A binder for this site on aminodeoxychorismate/anthranilate synthase component II from Algoriphagus had to deal with mixed chemistry. Aromatic and aliphatic side chains lay among serines, an asparagine and charged groups of both signs. Covering nonpolar surface is generally favorable, but polar groups covered along with it lose their water and need new partners.

Target sequence: MGLLLLDHQDSFTYNLAELITEVTSFPLQIISSSSWQPAFLEDIRGVILSPGPMRPKDHPGLFPCIEACAEKNIPLLGVCLGHQGIGEYFGASLIQLPQVIHGRKKSIEVQPSDELFAGLPTLLEVGLYHSWMLEKDTLPEVLEIIGISAENEIMAIRHREKPIFGIQFHPESFLTPQGAQVMSNFISLCP

The starting design was an 89-residue minibinder: QSRIERLLEALEEALEAFMTAGDKEAAHERVMALLEAIKEESGSGKIGRAAHDFSFIFKEDGGNPELARLLIEFIRNNKEELVELARRR

Predicted starting complex, target first:
Amino acid sequence: MGLLLLDHQDSFTYNLAELITEVTSFPLQIISSSSWQPAFLEDIRGVILSPGPMRPKDHPGLFPCIEACAEKNIPLLGVCLGHQGIGEYFGASLIQLPQVIHGRKKSIEVQPSDELFAGLPTLLEVGLYHSWMLEKDTLPEVLEIIGISAENEIMAIRHREKPIFGIQFHPESFLTPQGAQVMSNFISLCP
Amino acid sequence: QSRIERLLEALEEALEAFMTAGDKEAAHERVMALLEAIKEESGSGKIGRAAHDFSFIFKEDGGNPELARLLIEFIRNNKEELVELARRR
């Protein structure tokens, strides 16, 4: 059994895959979201949704993959675009930033009691590369904020009952020094 | 002084020159060439990932001075570790 990385044809997918293989010996299968089929979840212990361009609705396999993981209770981590897709799937809205972020280091406050942030300090330095984010006032009750910026921007979420997590920041970025620990914490939830 | 050490020093100098250059195109090309050489020399690990990230963003954006400054900071803060990791490949 291994991990699935759903690739949204993003330039950072290689670095994300490399980060995953640094923190686990589990086999990693990388599949384009445009080629999504439910059978790809057979013998999969956890799924990572890559960053990607545009919006979640522009990637046909993204919502079906999220739905299948939710139905089968498969651990799921969405990164950037994937995080936005998880939020939208459960009923949140996206808002567009006035200016695209092309690499910014920011300090965010995380919930260290959450499994995703186990062993990490409450303030986490993260790298940001996005033009969209989840609109806080639209976040459904089923989702919980587990990471937030000083400007009240959602930086991490989880499903209250399922092992489903989203992070707006890039754990694979050189701007996210604790990114390997975040990924390792997620993978530890994959049976 | 190892080849990766020379490349990192050259990259730092090229990034500083880029941030102040009047002719951004020539400075941009030098940064891109050094990033590629570092990717080839280091392979995987922190510096390889940083070089890949930065080369992609720098190519797409035509060069972002703030990101260039952050990469210089990353190099300076991690230089000893980065050199040792690159030697292990």

All structures and binding effects described here came from computation, not measurement.

In the starting model, the binder's helix 3 ran past the target's Glu18, Glu22, Asn15, Ser11, Phe12 and Tyr129, while helix 4 rested against the target loop bearing Phe174 and Leu175. Each variant was built on the working design, meaning the best one so far, and every replacement was in the binder.

The first variant was Arg49→Trp + Asp53→Tyr, both in helix 3. The original residues each hydrogen-bonded to the target's Asn15, Arg49 through its backbone, and Arg49 also formed a salt bridge with target Glu22. The variant was predicted to bind the target worse. No reliable binding geometry emerged, but bulky rings plausibly suited these polar partners poorly.

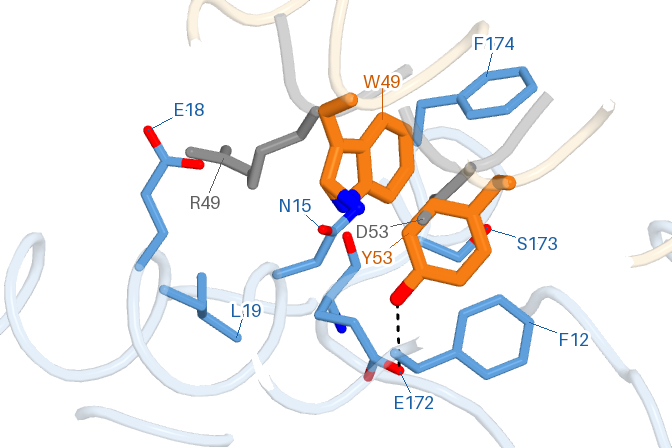
Arg49→Trp + Asp53→Tyr, with old side chains in gray, new ones in orange, and target residues including Asn15, Glu18 and Phe174 in blue. Dashes in these pictures mark polar contacts in a single prediction; the discussion ignores those that don't recur across predictions.

Phe56→Ala + Ile57→Leu altered helix 3 residues that had rested on the target's Ser11 and Tyr129, respectively. The change seemed to hurt predicted binding. The binder could not be placed with confidence, so a gap left by the missing ring was only a possible cause.

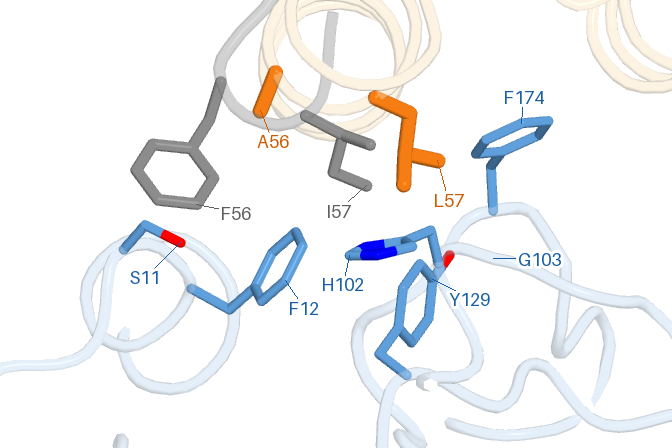
Phe56→Ala + Ile57→Leu beside the target's Ser11, Phe12, His102 and Tyr129.

Arg49→Lys + Phe56→Tyr kept a positive charge where arginine had met target Glu22, and added a hydroxyl to the ring beside target Ser11. Owing to this pair, the modelled complex weakened. Its contacts were uncertain, and neither replacement could be blamed separately.

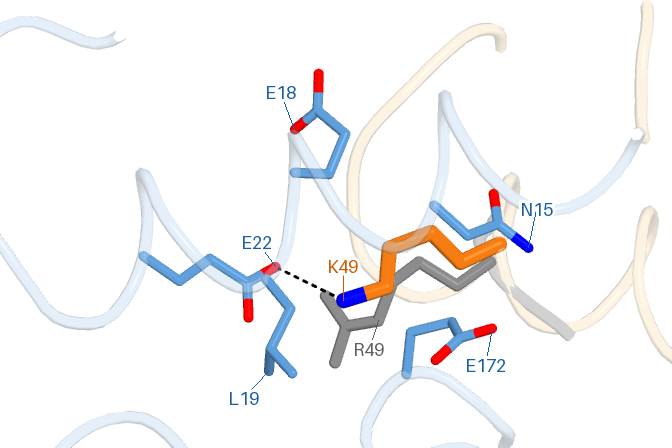
Arg49→Lys near the target's Asn15, Glu18 and Glu22.

Ser44→Asp + Phe56→Asp replaced a loop serine that hydrogen-bonded to target Glu18, along with the ring on target Ser11. This variant was expected to bind less well. There was no dependable structure to inspect, although a carboxylate at position 44 might have repelled the glutamate.

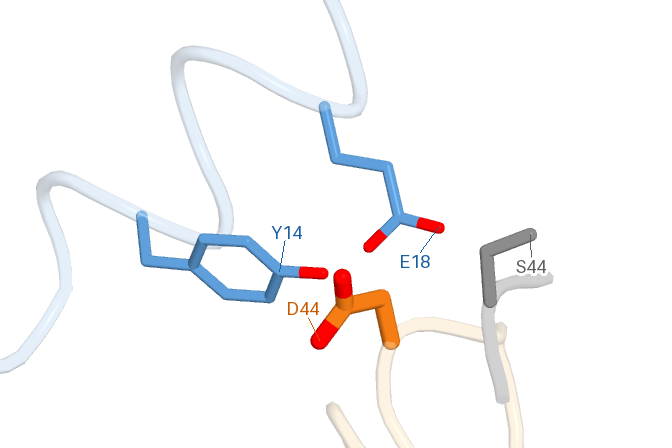
Ser44→Asp with the target's Tyr14 and Glu18.

Arg49→Lys + Asp61→Leu changed the arginine lying across the target's Asn15, Glu18 and Glu22, together with a helix 3 aspartate that had no lasting target contact. The change appeared to harm computed binding. The binder's position was unresolved, but lysine at 49 had now featured in two setbacks, suggesting that charge alone did not substitute for arginine.

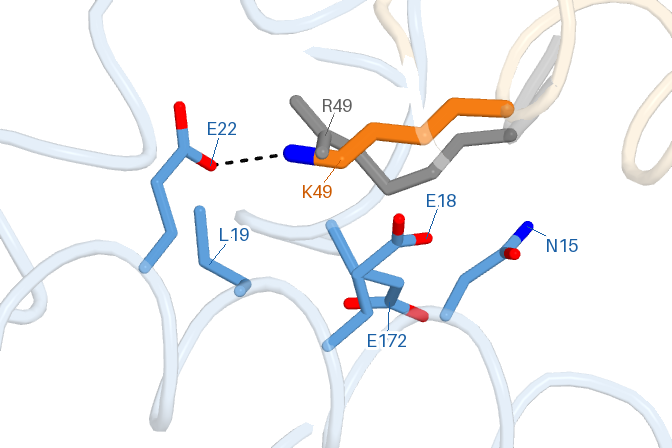
Arg49→Lys opposite the target's Asn15, Glu18, Leu19 and Glu22.

In Ala50→Gly + Ile57→Tyr, the old alanine had grazed target Phe174 and the isoleucine had leaned on target Tyr129. With these replacements, the complex was predicted to weaken. No trustworthy arrangement was found; glycine may have destabilized helix 3, or tyrosine may have crowded its neighbors.

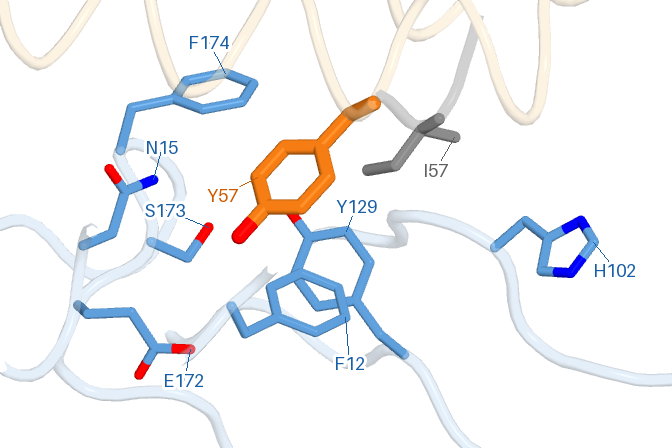
Ile57→Tyr among the target's Phe12, His102, Tyr129 and Phe174.

Asp61→Glu + Leu70→Phe lengthened an acid with no steady partner and enlarged the helix 4 residue touching target Leu175. The variant was predicted to bind about as well. Its contacts were too uncertain to explain this, and the starting sequence remained the working design.

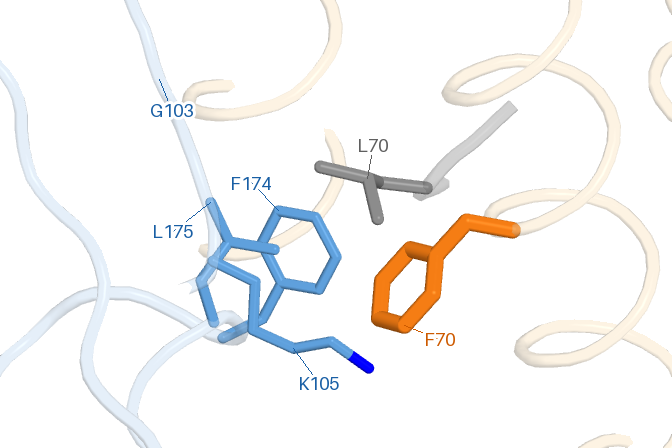
Leu70→Phe near the target's Lys105, Phe174 and Leu175.

Phe56→Tyr + Leu70→Asp changed the ring on target Ser11 and the leucine on target Leu175. The change seemed to help predicted binding, and this variant became the working design. Tyr56 lay against the target's Phe12, His102 and Tyr129, while Asp70 formed a salt bridge with Lys105 on a target strand. The binder's Leu67 now covered target Leu175. Position 70 had apparently gained a charge partner without leaving that leucine bare, though the benefit could not be divided between the replacements.

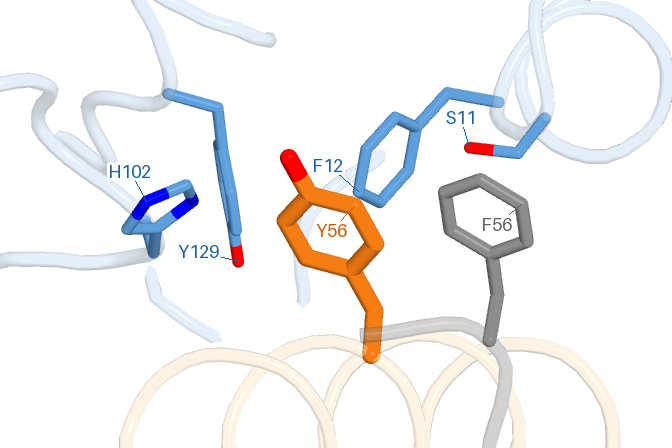
Phe56→Tyr with the target's Ser11, Phe12, His102 and Tyr129.

Gly45→Asn + Ala50→Gln enlarged two small residues in helix 3. Gly45 had made a backbone hydrogen bond to target Glu18, and Ala50 had sat against target Phe174. Owing to the pair, the modelled complex weakened greatly. No clear binding mode remained, and one possibility was that glutamine did not fit between the helix and the target's ring.

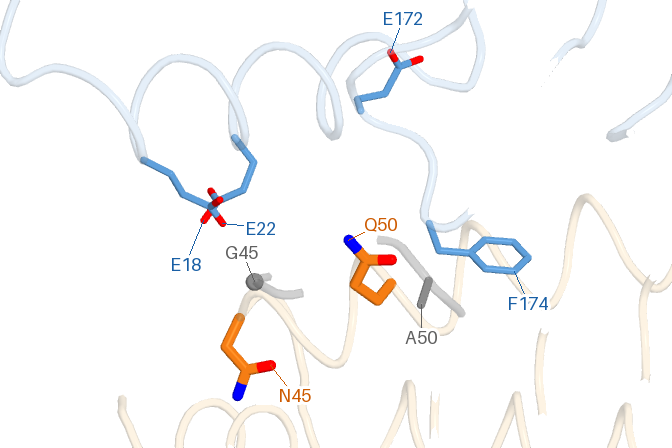
Gly45→Asn + Ala50→Gln near the target's Glu18, Glu22 and Phe174.

Tyr56→Phe + Glu60→Lys removed the hydroxyl from the ring touching the target's Phe12, His102 and Tyr129, and reversed a helix 3 charge beside that histidine. The variant was computed to bind about equally well and was not kept. Phe56 retained only target Phe12, and Lys60 scarcely reached target His102, while Asp70 gained contact with target Leu175. These shifts did not readily explain the unchanged outcome.

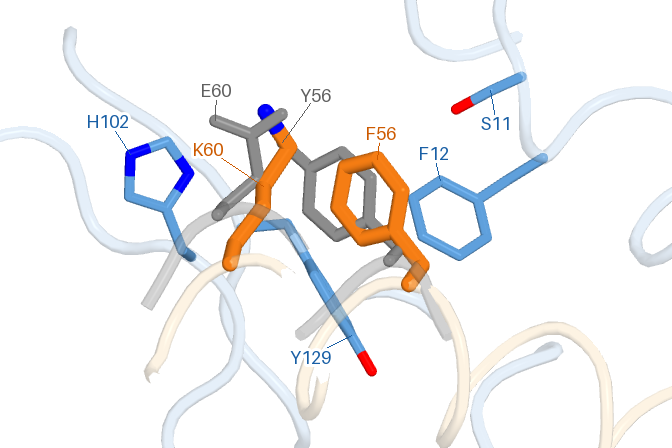
Tyr56→Phe + Glu60→Lys beside the target's Phe12, His102 and Tyr129.

Arg49→Tyr + Leu67→Gln replaced the arginine, by now paired with the target's Glu18 as well as Glu22, and the helix 4 leucine on target Leu175. The change seemed to reduce predicted affinity. The new geometry was unreliable, but losing either the positive charge or the nonpolar cover could have been responsible.

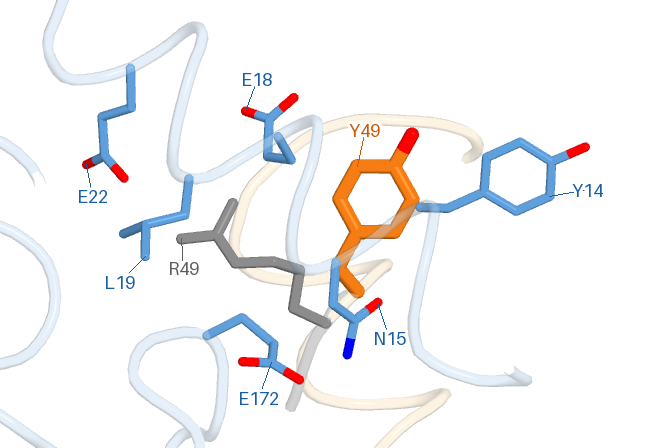
Arg49→Tyr with the target's Asn15, Glu18 and Glu22.

Asp53→Glu + Ile57→Asn altered the middle of helix 3. Asp53 had hydrogen-bonded to the target's Asn15, Ser173 and Phe174 backbone, and Ile57 had touched the target's Gly103, Tyr129 and Phe174. With this pair, the predicted complex strengthened greatly, and both replacements entered the working design.

Glu53 gave up target Asn15 but kept the other hydrogen bonds, added one to target Tyr129 and lay against target Phe12. Asn57 made only glancing contact, while Tyr56 left the target's His102 and Tyr129 to hydrogen-bond with its Ser11. Glutamate's extra methylene probably let it span the target's loop and strand, although its effect was not isolated from that of Asn57.

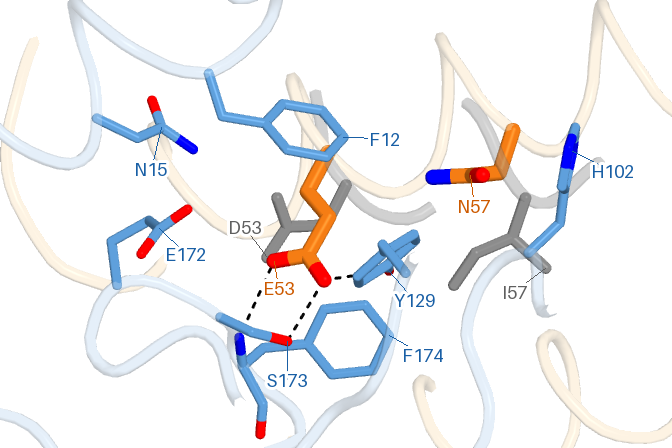
Asp53→Glu + Ile57→Asn among the target's Phe12, Tyr129, Ser173 and Phe174.

His52→Lys + Glu73→Pro replaced a helix 3 histidine hydrogen-bonded to the backbone of target Ser11 and a helix 4 glutamate paired with target Lys105. The variant was predicted to bind worse. Lys52 merely brushed the target's Phe12 and Asn15, and Pro73 had no persistent partner. Either lost interaction could have mattered, and proline may also have distorted its helix.

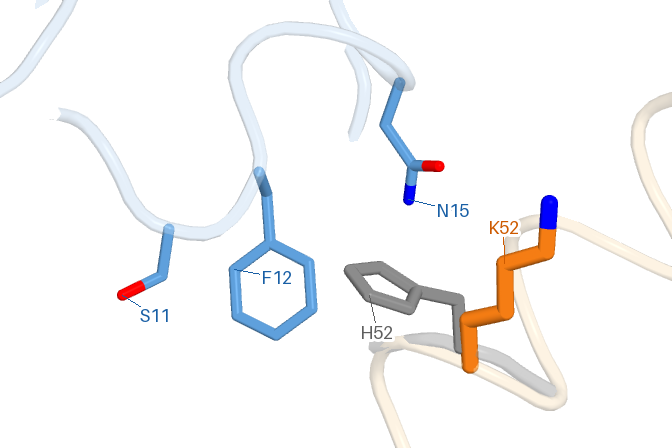
His52→Lys beside the target's Ser11, Phe12 and Asn15.

Arg49→Tyr + Tyr56→Thr changed the partner of the target's Glu18 and Glu22 and the ring on its Ser11 and Phe12. The change appeared to hurt computed binding severely. Tyr49 kept the backbone hydrogen bond to target Asn15 but could form no salt bridges, and Thr56 touched only target Phe12. The binder's Ser44 and Gly45 also lost their hydrogen bonds to target Glu18, suggesting that this end of the interface had loosened.

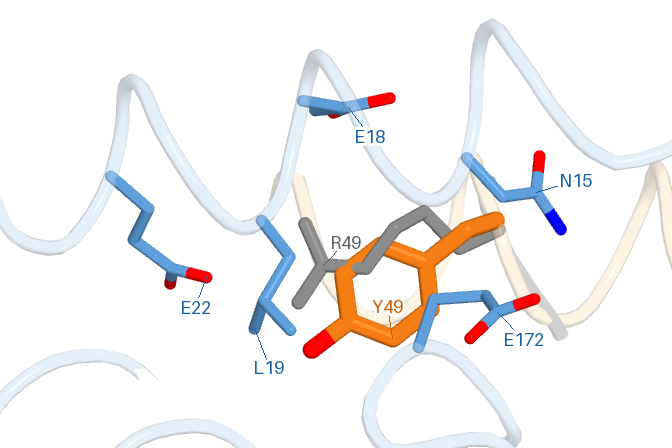
Arg49→Tyr opposite the target's Asn15, Glu18, Leu19 and Glu22.

Glu53→His + Tyr56→Ser replaced the acid linking the target's Tyr129, Ser173 and Phe174, and the tyrosine on its Ser11 and Phe12. Owing to these replacements, the modelled complex weakened. His53 filled much the same place and still hydrogen-bonded to target Tyr129, but no longer to the loop, while Ser56 lost target Ser11. A carboxylate probably served the loop's donors better, though the missing ring may have contributed.

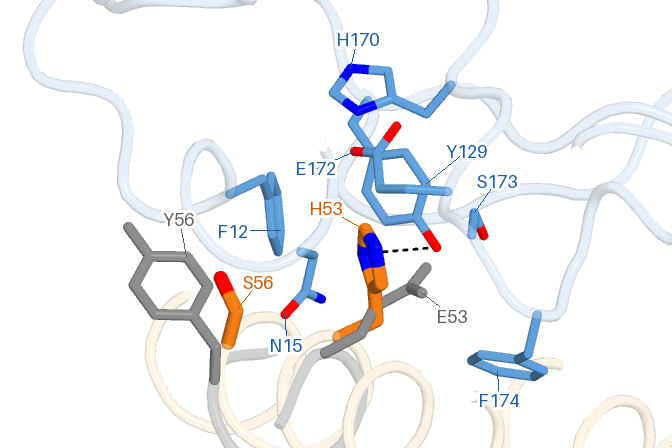
Glu53→His + Tyr56→Ser with the target's Phe12, Tyr129, Ser173 and Phe174.

Arg49→Lys + Leu67→Ala exchanged the arginine bridging the target's Glu18 and Glu22 and trimmed the leucine on its Gly103, Phe174 and Leu175. The variant was expected to bind far worse. Lys49 kept the salt bridge to target Glu22, but lost that to Glu18 and the backbone hydrogen bond to Asn15. Ala67 only skimmed target Arg104. Lysine's compact amine likely could not match arginine's broad guanidinium, and alanine seemed too short to cover the nonpolar loop.

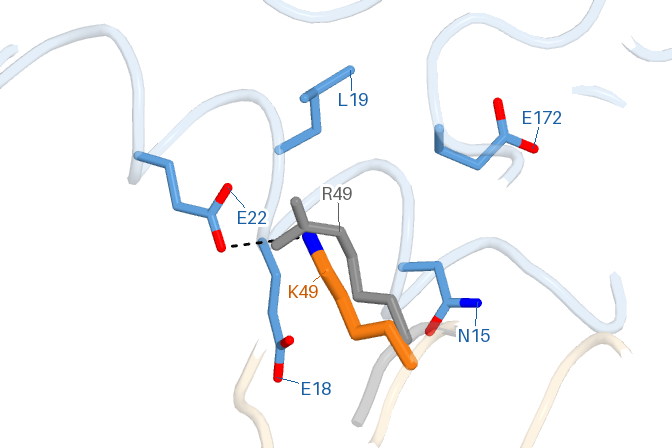
Arg49→Lys beside the target's Asn15, Glu18 and Glu22.

Gly45→Lys + Glu60→Lys placed positive charges toward opposite ends of helix 3. The glycine's backbone had hydrogen-bonded to target Glu18, whereas Glu60 by now had no steady contact. The change seemed to help predicted binding greatly, and it was carried forward.

Lys45 lay against target Glu18 and Lys60 against target His102. Tyr56 regained the target's His102 and Tyr129, and Asn57 hydrogen-bonded to both. Hydrogen bonds from positions 44 and 45 to target Glu18 were lost, as was that from Tyr56 to target Ser11. Lys45 may have complemented the acidic target helix, even without a salt bridge. Lys60 had earlier appeared in a neutral variant, but with different neighbors, so neither lysine could take sole credit.

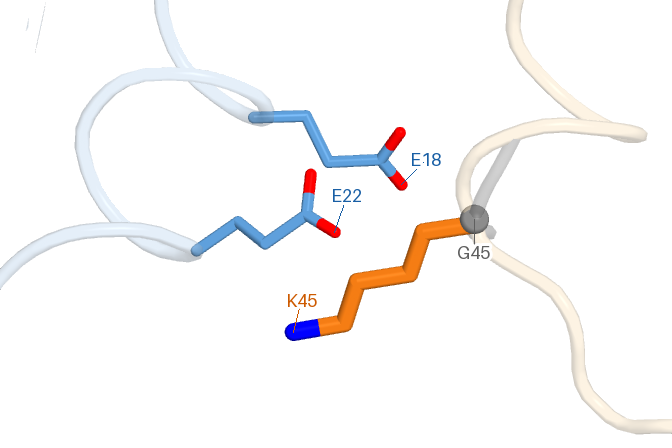
Gly45→Lys with the target's Glu18 and Glu22.

That variant was the best overall, with a confidently modelled interface and far better predicted binding than the start. It carried Gly45→Lys + Asp53→Glu + Phe56→Tyr + Ile57→Asn + Glu60→Lys + Leu70→Asp.

Final sequence: QSRIERLLEALEEALEAFMTAGDKEAAHERVMALLEAIKEESGSKKIGRAAHEFSYNFKKDGGNPELARDLIEFIRNNKEELVELARRR

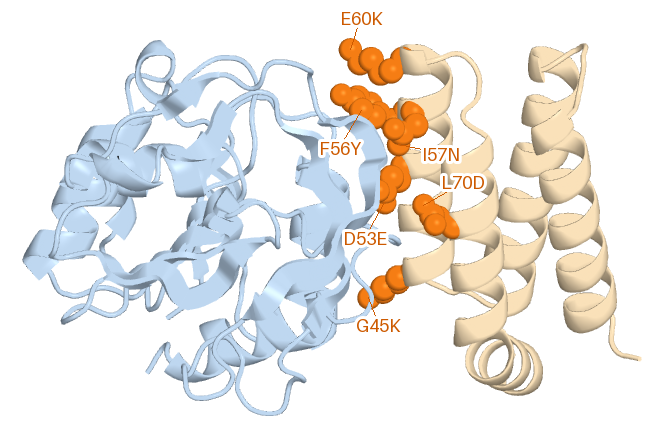
The whole final complex, with the target in pale blue, the binder in pale orange and the side chains that differ from the start as orange spheres.

Because replacements came in pairs, preferences at single positions remained inferences. On helix 3, the predictions favored arginine at 49, facing the target's Glu18 and Glu22; every variant with lysine or an aromatic residue there fared worse. They favored glutamate at 53, accepting hydrogen bonds from the target's Tyr129, Ser173 and Phe174 backbone, and an aromatic ring at 56 against target Phe12. Around these, the best design had histidine at 52 for the backbone of target Ser11, asparagine at 57 for the target's His102 and Tyr129, and lysines at 45 and 60.

On helix 4, the predictions favored nonpolar cover for the target's Phe174 and Leu175, supplied by Leu67 together with the untested Leu71 and Phe74, and acids at 70 and 73 beside target Lys105. Besides the loss of Arg49, they disfavored variants that put a ring at 53, removed the ring at 56, made 67 small or polar, exchanged Ala50 for glycine or glutamine, placed an acid at 44, or introduced proline at 73.